Substitutions in a minibinder directed at a Sphingomonadaceae chaperone

The target is a molecular chaperone from Sphingomonadaceae.

Target sequence: MKKLQLAIFSGALSLLASAPAYASGLQVSPVTVTLTAKETADGLTLSNVGDTTVHAQVRVYHWSQDQDGDRLDPSTGLVISPPMVVLKPGGKQLVRVIRTTPAPAEGQPEDAYRVVIDELPVAREDREGIDFVLRYSLPVFIQPAGEKPAPKLSWSLNKVDGKIGISVANAGLKHAQIADVSIRWPDGRQTVLAPGLLGYALPGVSRTWDTAQPWPTTAPEGTLEVRINGHETQHALPLAGSSR

Starting binder sequence: MKKFILEYFDPKDKKLKTVTVLVEKKPDGSILVTVIDPKGDIYSIIIPYVYVKAEIWIYIIIH

Modelled complex:
Amino acid sequence: MKKLQLAIFSGALSLLASAPAYASGLQVSPVTVTLTAKETADGLTLSNVGDTTVHAQVRVYHWSQDQDGDRLDPSTGLVISPPMVVLKPGGKQLVRVIRTTPAPAEGQPEDAYRVVIDELPVAREDREGIDFVLRYSLPVFIQPAGEKPAPKLSWSLNKVDGKIGISVANAGLKHAQIADVSIRWPDGRQTVLAPGLLGYALPGVSRTWDTAQPWPTTAPEGTLEVRINGHETQHALPLAGSSR
Amino acid sequence: MKKFILEYFDPKDKKLKTVTVLVEKKPDGSILVTVIDPKGDIYSIIIPYVYVKAEIWIYIIIH
Repeated sequence: MKKLQLAIFSGALSLLASAPAYASGLQVSPVTVTLTAKETADGLTLSNVGDTTVHAQVRVYHWSQDQDGDRLDPSTGLVISPPMVVLKPGGKQLVRVIRTTPAPAEGQPEDAYRVVIDELPVAREDREGIDFVLRYSLPVFIQPAGEKPAPKLSWSLNKVDGKIGISVANAGLKHAQIADVSIRWPDGRQTVLAPGLLGYALPGVSRTWDTAQPWPTTAPEGTLEVRINGHETQHALPLAGSSR
Repeated sequence: MKKFILEYFDPKDKKLKTVTVLVEKKPDGSILVTVIDPKGDIYSIIIPYVYVKAEIWIYIIIH
């Protein structure tokens, strides 16, 4: 059995006519969970909209970030029940997400976990072909007590191997989901740096991403456009206060 | 539409082979993933729009 992996994020598009397709079997709702400091539990619904039985494994990890990206560590701070699910066609299963530790205190950063849901492959020794199996990685955020937290972002652009690199530092107490990153130049032209989800900057973390776009021949002047937690934002280029 | 050519080693005949992966966003916002194997057979899966903002990994298993 040979395995190939493909990560899919929003923005992968074509205008070509689609080939015939069948629906993905395993579905999950919601795709993000947030617990307030007063909430200890919430739920995810796994459902099977396909025509074959689905076996799924659900695991939870503490989510942190370093300069190399996302880090997932085993944790007992968030508990999942049940951790194994079998769904016949049309079946549904509630999976509980339970916080076992206190929420962060007022003034502390929000905490973050990932719930990873793996569809398990079914052995098909008597036939050749290709099967698709899915993995979902869903964020779970635990808000601190007290006032609603907010991100506090500082941006910079840097030249990495002749291309545009994007750096952000989050000095706030809330994560930033970063999406739909582009530059609007003074002539009105737009250069897309990241269609769809670029990534997350957790509280207290600095992140850098490479892009495929060449560094301009002159210092970039224009507007950096980016969506933060679903909200459109704009930043003049060159960026104020950016020394690095 | 994005196109990927993925290479793998087939232990059955000890040759390097390729699959073509096509990724297309449909008008309703869903994502269609199509894999074409070396024999030209076509396999596909659709990811509903509600999951496009989630982090999803698709494993392609070649038997």

All structures here are computed models, and every effect on binding is predicted from them rather than measured.

1. The first mutant changes D to N at position 10 and A to M at position 54. Binder D10 grazes target K2, and A54 rests on target V31. Predicted affinity holds steady, so the starting design remains the incumbent. M54 also reaches target Y136 and L138, but losses elsewhere, including a salt bridge to target E128, may offset this.

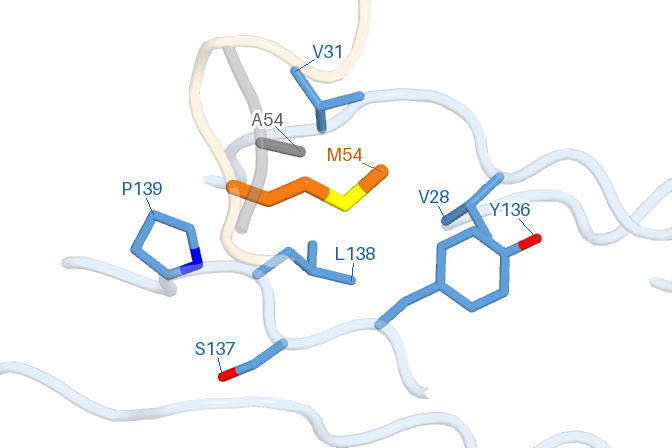
A to M at position 54, with the old side chain gray, the new one orange, and target residues including V31, Y136 and L138 blue. Here and below, any dashes link polar atoms that lie close in one sampled model; a bond that most other predictions lack is treated as absent in the text.

2. V to F at position 35 accompanies Y to F at position 59. Binder V35 contacts target I130 and F132, while Y59 touches target Q5 and pairs its backbone with target V133. Predicted affinity falls. The complex cannot be modeled reliably, so contacts offer no explanation.

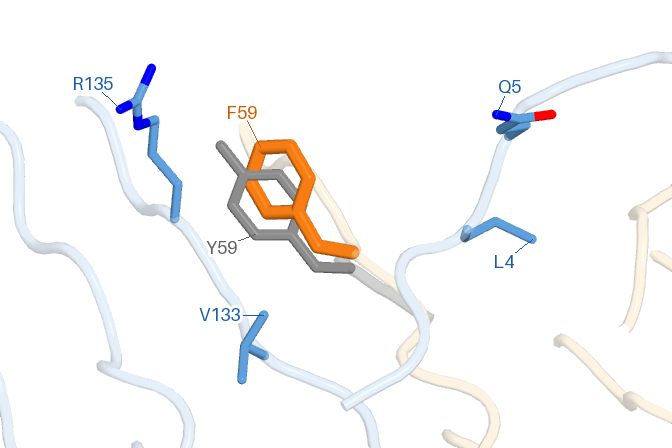
Y to F at position 59, with target Q5, V133 and R135.

3. E to H at position 24 is combined with I to G at position 60. Binder E24 touches target S14; I60 meets target F132 and pairs with the backbone of target L4. Predicted affinity is essentially unchanged. Both positions lose their firm contacts as the binder moves, but new ones from binder Y49 to target V28, V31 and Y136 may compensate.

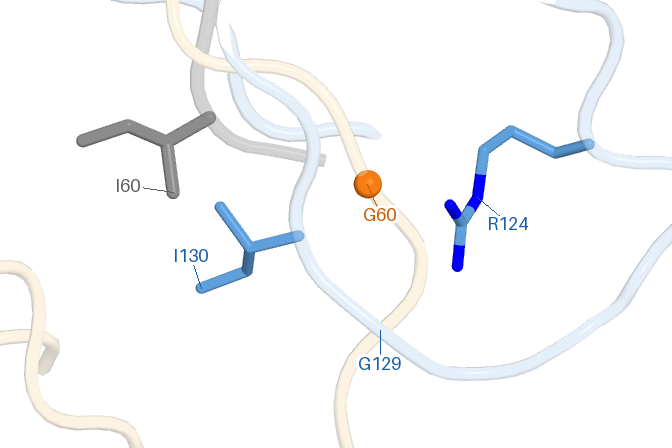
I to G at position 60, with the old binder overlaid on the new pose beside target R124, G129 and I130.

4. This mutant has A to T at position 54 and W to E at position 57. Binder A54 contacts target V31, and W57 lies against target A7 and R135. It is predicted to bind more tightly and becomes the incumbent. In the altered pose, T54 makes a backbone hydrogen bond to target K2, and E57 keeps the backbone pairing with R135. An acid may suit that arginine, although no salt bridge appears and neither substitution is isolated.

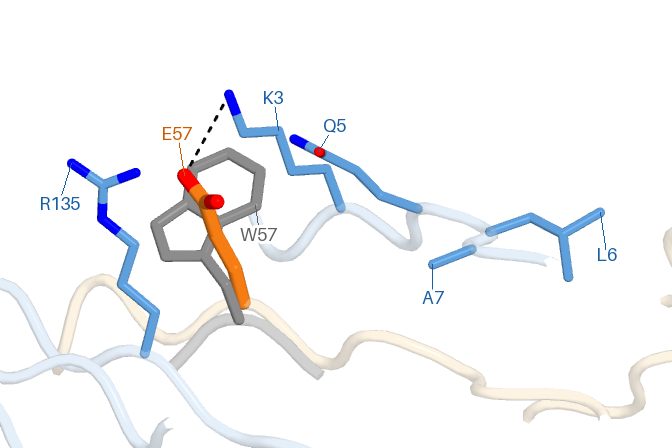
W to E at position 57, with target Q5, A7 and R135.

5. I to F at position 46 joins P to Y at position 48. Binder I46 sits against target Y22, and P48 brushes target Q27. The pair is expected to reduce affinity. The binder moves, F46 only skims target S24, and Y48 finds no lasting partner, suggesting that at least one ring fits poorly.

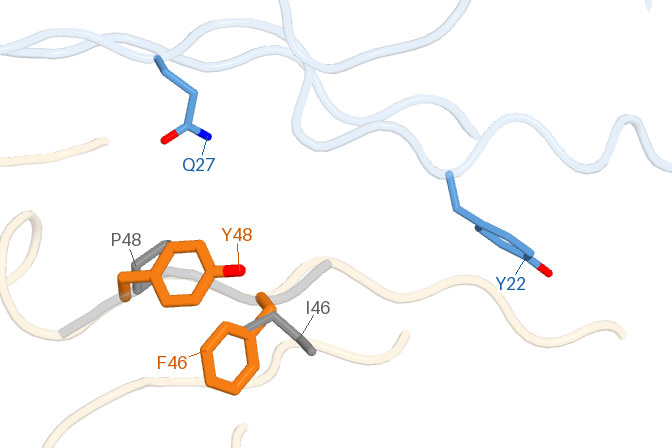
I to F at position 46 and P to Y at position 48, with target Y22 and Q27.

6. K to Y at position 53 is tested alone. This loop lysine contacts target A179 and forms a salt bridge with target D180, close to the positive target R227. Predicted affinity rises sharply, making this mutant the incumbent. Y53 lies against target A179, D180, G196 and R227, and hydrogen-bonds to both charged residues. Tyrosine probably relieves repulsion while adding a broad contact surface.

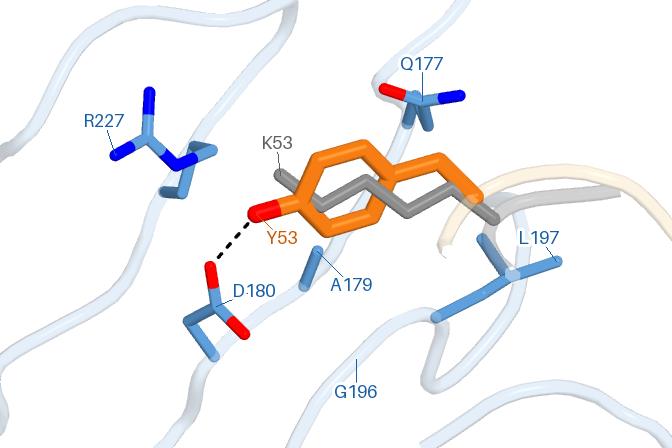
K to Y at position 53, with target A179, D180, G196 and R227.

7. Next come I to T at position 47 and Y to H at position 53. Binder I47 touches target K2, and Y53 links target D180 and R227. The mutant is predicted to bind far more weakly. T47 disengages, and H53 instead meets target V31, Q177 and Y200. Losing the tyrosine's network is a likely cause, though T47 may contribute.

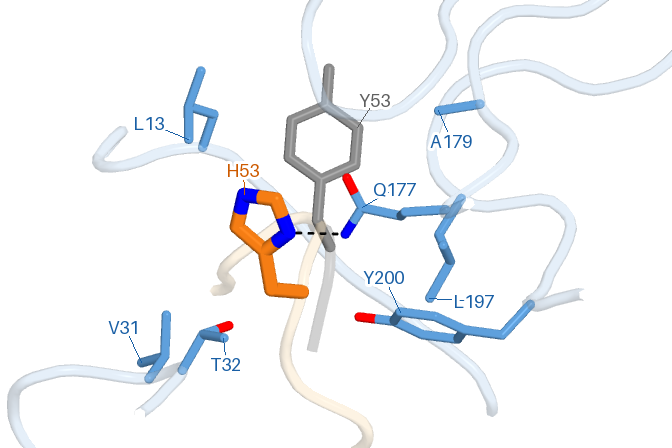
Y to H at position 53, with target V31, Q177 and Y200.

8. L to E at position 6 and D to P at position 10 alter the first strand. Binder L6 contacts target L6 and I8, while D10 grazes target G11 and A12. Predicted affinity falls steeply. Neither new residue holds the target, and the binder is displaced. Glutamate probably suits the nonpolar patch poorly, and proline may disrupt the strand.

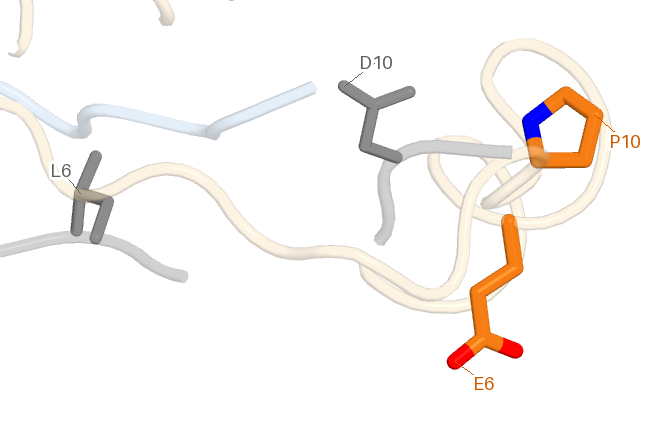
L to E at position 6 and D to P at position 10, with the old binder overlaid on the new pose and no target residue near enough to draw.

9. I to L at position 45 changes a fourth-strand residue touching target S24, F132 and L134. The substitution is expected to leave affinity much the same, and the incumbent stays. L45 keeps the first two contacts in a shifted pose, so a similar aliphatic side chain seems sufficient.

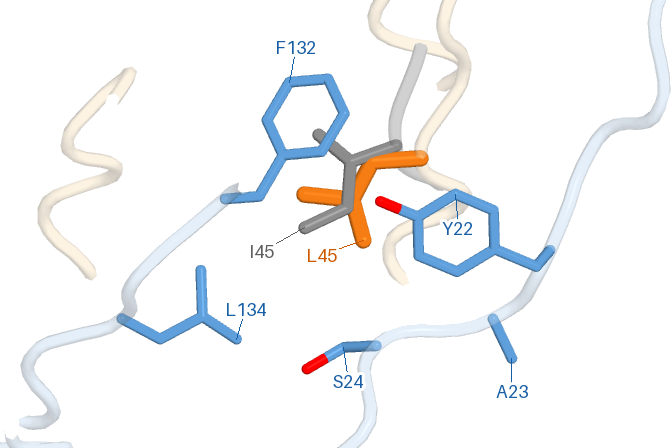
I to L at position 45, with target S24, F132 and L134.

10. T to N at position 54 is paired with I to V at position 58. Binder T54 lightly contacts target V31 and other residues; I58 rests on target L4, F132 and L134. This mutant is predicted to bind more weakly. N54 hydrogen-bonds to the V31 backbone, and V58 retains F132 and L134. Binder Y53 loses its hydrogen bond to target R227, which may explain the decline.

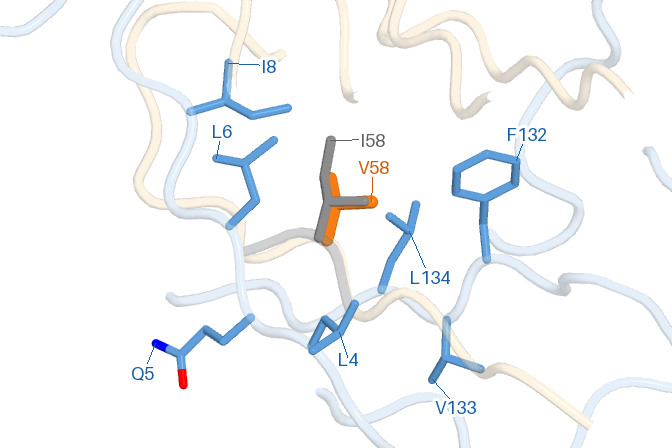
I to V at position 58, with target L4, F132 and L134.

11. K to M at position 2 accompanies E to H at position 57. Binder K2 has no stable target partner, while E57 contacts target Q5 and R135. Predicted affinity stays level, and neither substitution is kept. H57 preserves the backbone pairing with R135, suggesting that a negative charge is not essential here.

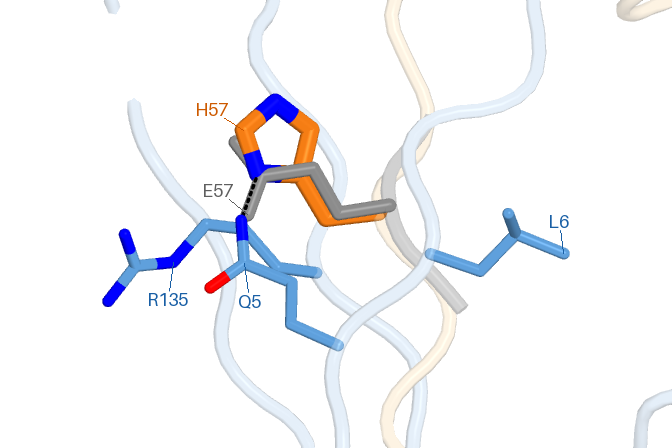
E to H at position 57, with target Q5, L6 and R135.

12. D to K at position 41 is tried with T to N at position 54. Binder D41 touches target L16 and hydrogen-bonds to the backbone of target A17; T54 sits loosely near target V31. Together they are expected to reduce affinity. K41 disengages, while N54 bonds to the V31 backbone. The hydrogen bond from binder Y53 to target R227 again disappears, implicating asparagine, although it is not tested alone.

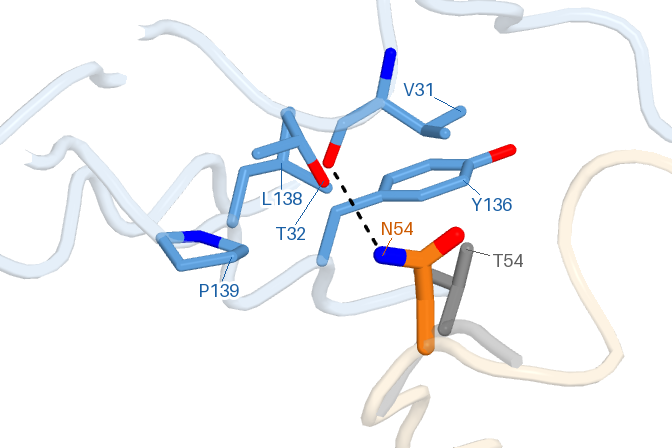
T to N at position 54, with target V31, Y136 and L138.

13. This mutant carries K to M at position 12 and S to L at position 44. Binder K12 lacks a consistent target contact, and S44 pairs with the backbone of target Y22. Predicted affinity falls. M12 remains unengaged, and L44 trades that pairing for contact with target P20, perhaps because its bulk displaces the strand.

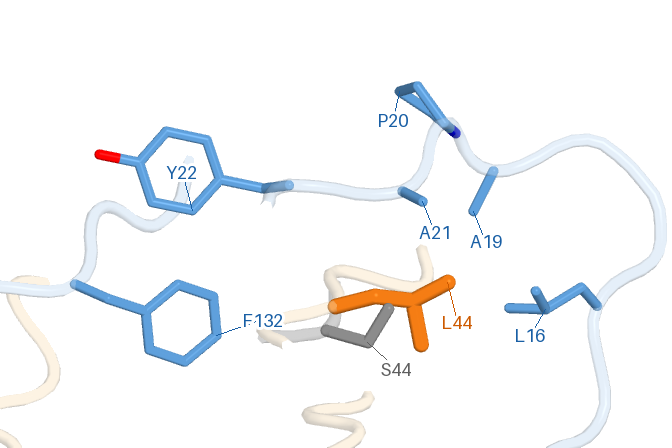
S to L at position 44, with target P20, A21 and Y22.

14. I to L at position 60 and I to H at position 62 modify the fifth strand. Binder I60 engages target L6, A7 and F132; I62 meets target I8 and I130. The result is predicted to bind more weakly. L60 switches its backbone pairing from target A7 to K2, and H62 keeps only I130. The rearranged target N-terminus may fit less well.

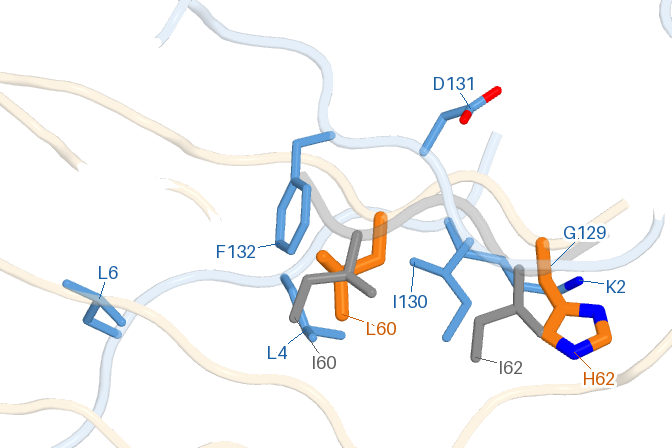
I to L at position 60 and I to H at position 62, with target K2, L4, I130 and F132.

15. Y to L at position 43 replaces a fourth-strand ring lying across target G129, I130 and F132. This single substitution is expected to reduce affinity greatly. L43 still reaches target I130 and F132 and adds target Y22 and D131, so the contacts alone do not explain the drop. The flat aromatic shape probably matters.

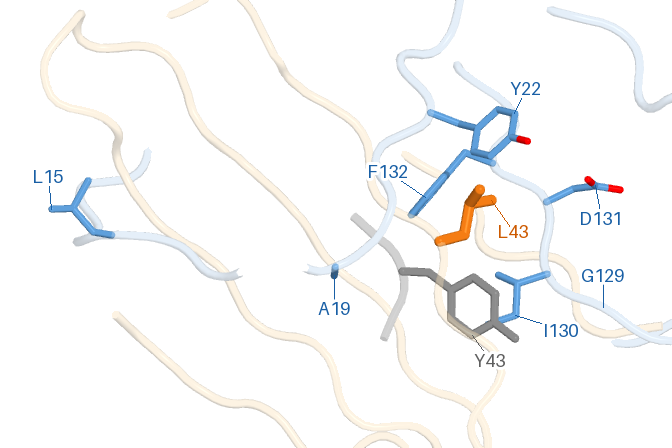
Y to L at position 43, with target Y22, G129, I130 and F132.

16. K to R at position 25 joins V to K at position 50; neither original residue contacts the target consistently. Predicted affinity rises, and the mutant becomes the incumbent. R25 only brushes target P195 and G196, and K50 grazes target Q27. The benefit may be indirect, since the adjusted pose lets binder Y51 hydrogen-bond to Q27 and rest against target V28.

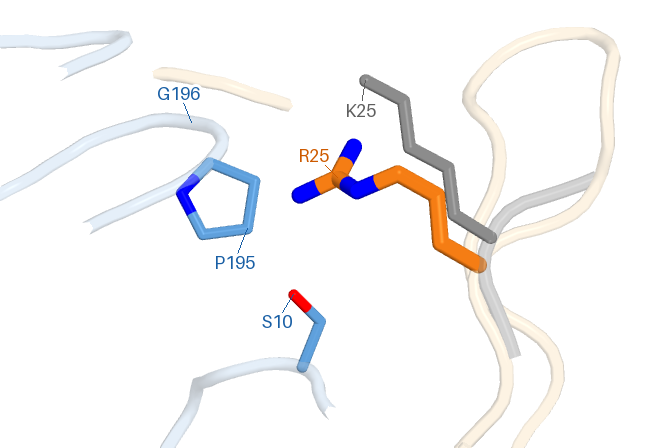
K to R at position 25, with target S10, P195 and G196.

The best design overall carries R25, K50, Y53, T54 and E57. Its interface is modeled confidently, and it is predicted to bind far more tightly than the starting design.

Final binder sequence: MKKFILEYFDPKDKKLKTVTVLVERKPDGSILVTVIDPKGDIYSIIIPYKYVYTEIEIYIIIH

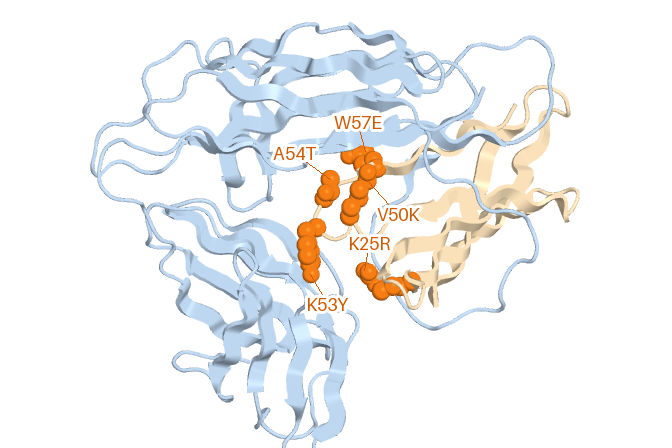
The whole final complex, with the target pale blue, the binder pale orange, and side chains that differ from the start as orange spheres.

The predictions favor a binder whose residues 55, 57, 59, 61 and 63 pair backbones with target S137, R135, V133, D131 and G129. Nonpolar side chains at binder positions 35, 45, 47, 58 and 60 cover the patch formed by target I130, F132 and L134. The clearest preferences are for tyrosine at position 43, on that patch, and at position 53, between target D180 and R227. Binder Y51 adds contacts around target Q27, and binder E55 forms a salt bridge with target R114. Position 45 accepts isoleucine or leucine, and position 57 appears to accept glutamate or histidine.

The predictions disfavor leucine at binder position 43 and lysine at 53. Less certainly, because the substitutions come in pairs, they also discourage histidine at 53 or 62, asparagine at 54, glutamate at 6, proline at 10, and added bulk at 35, 44, 46 or 48.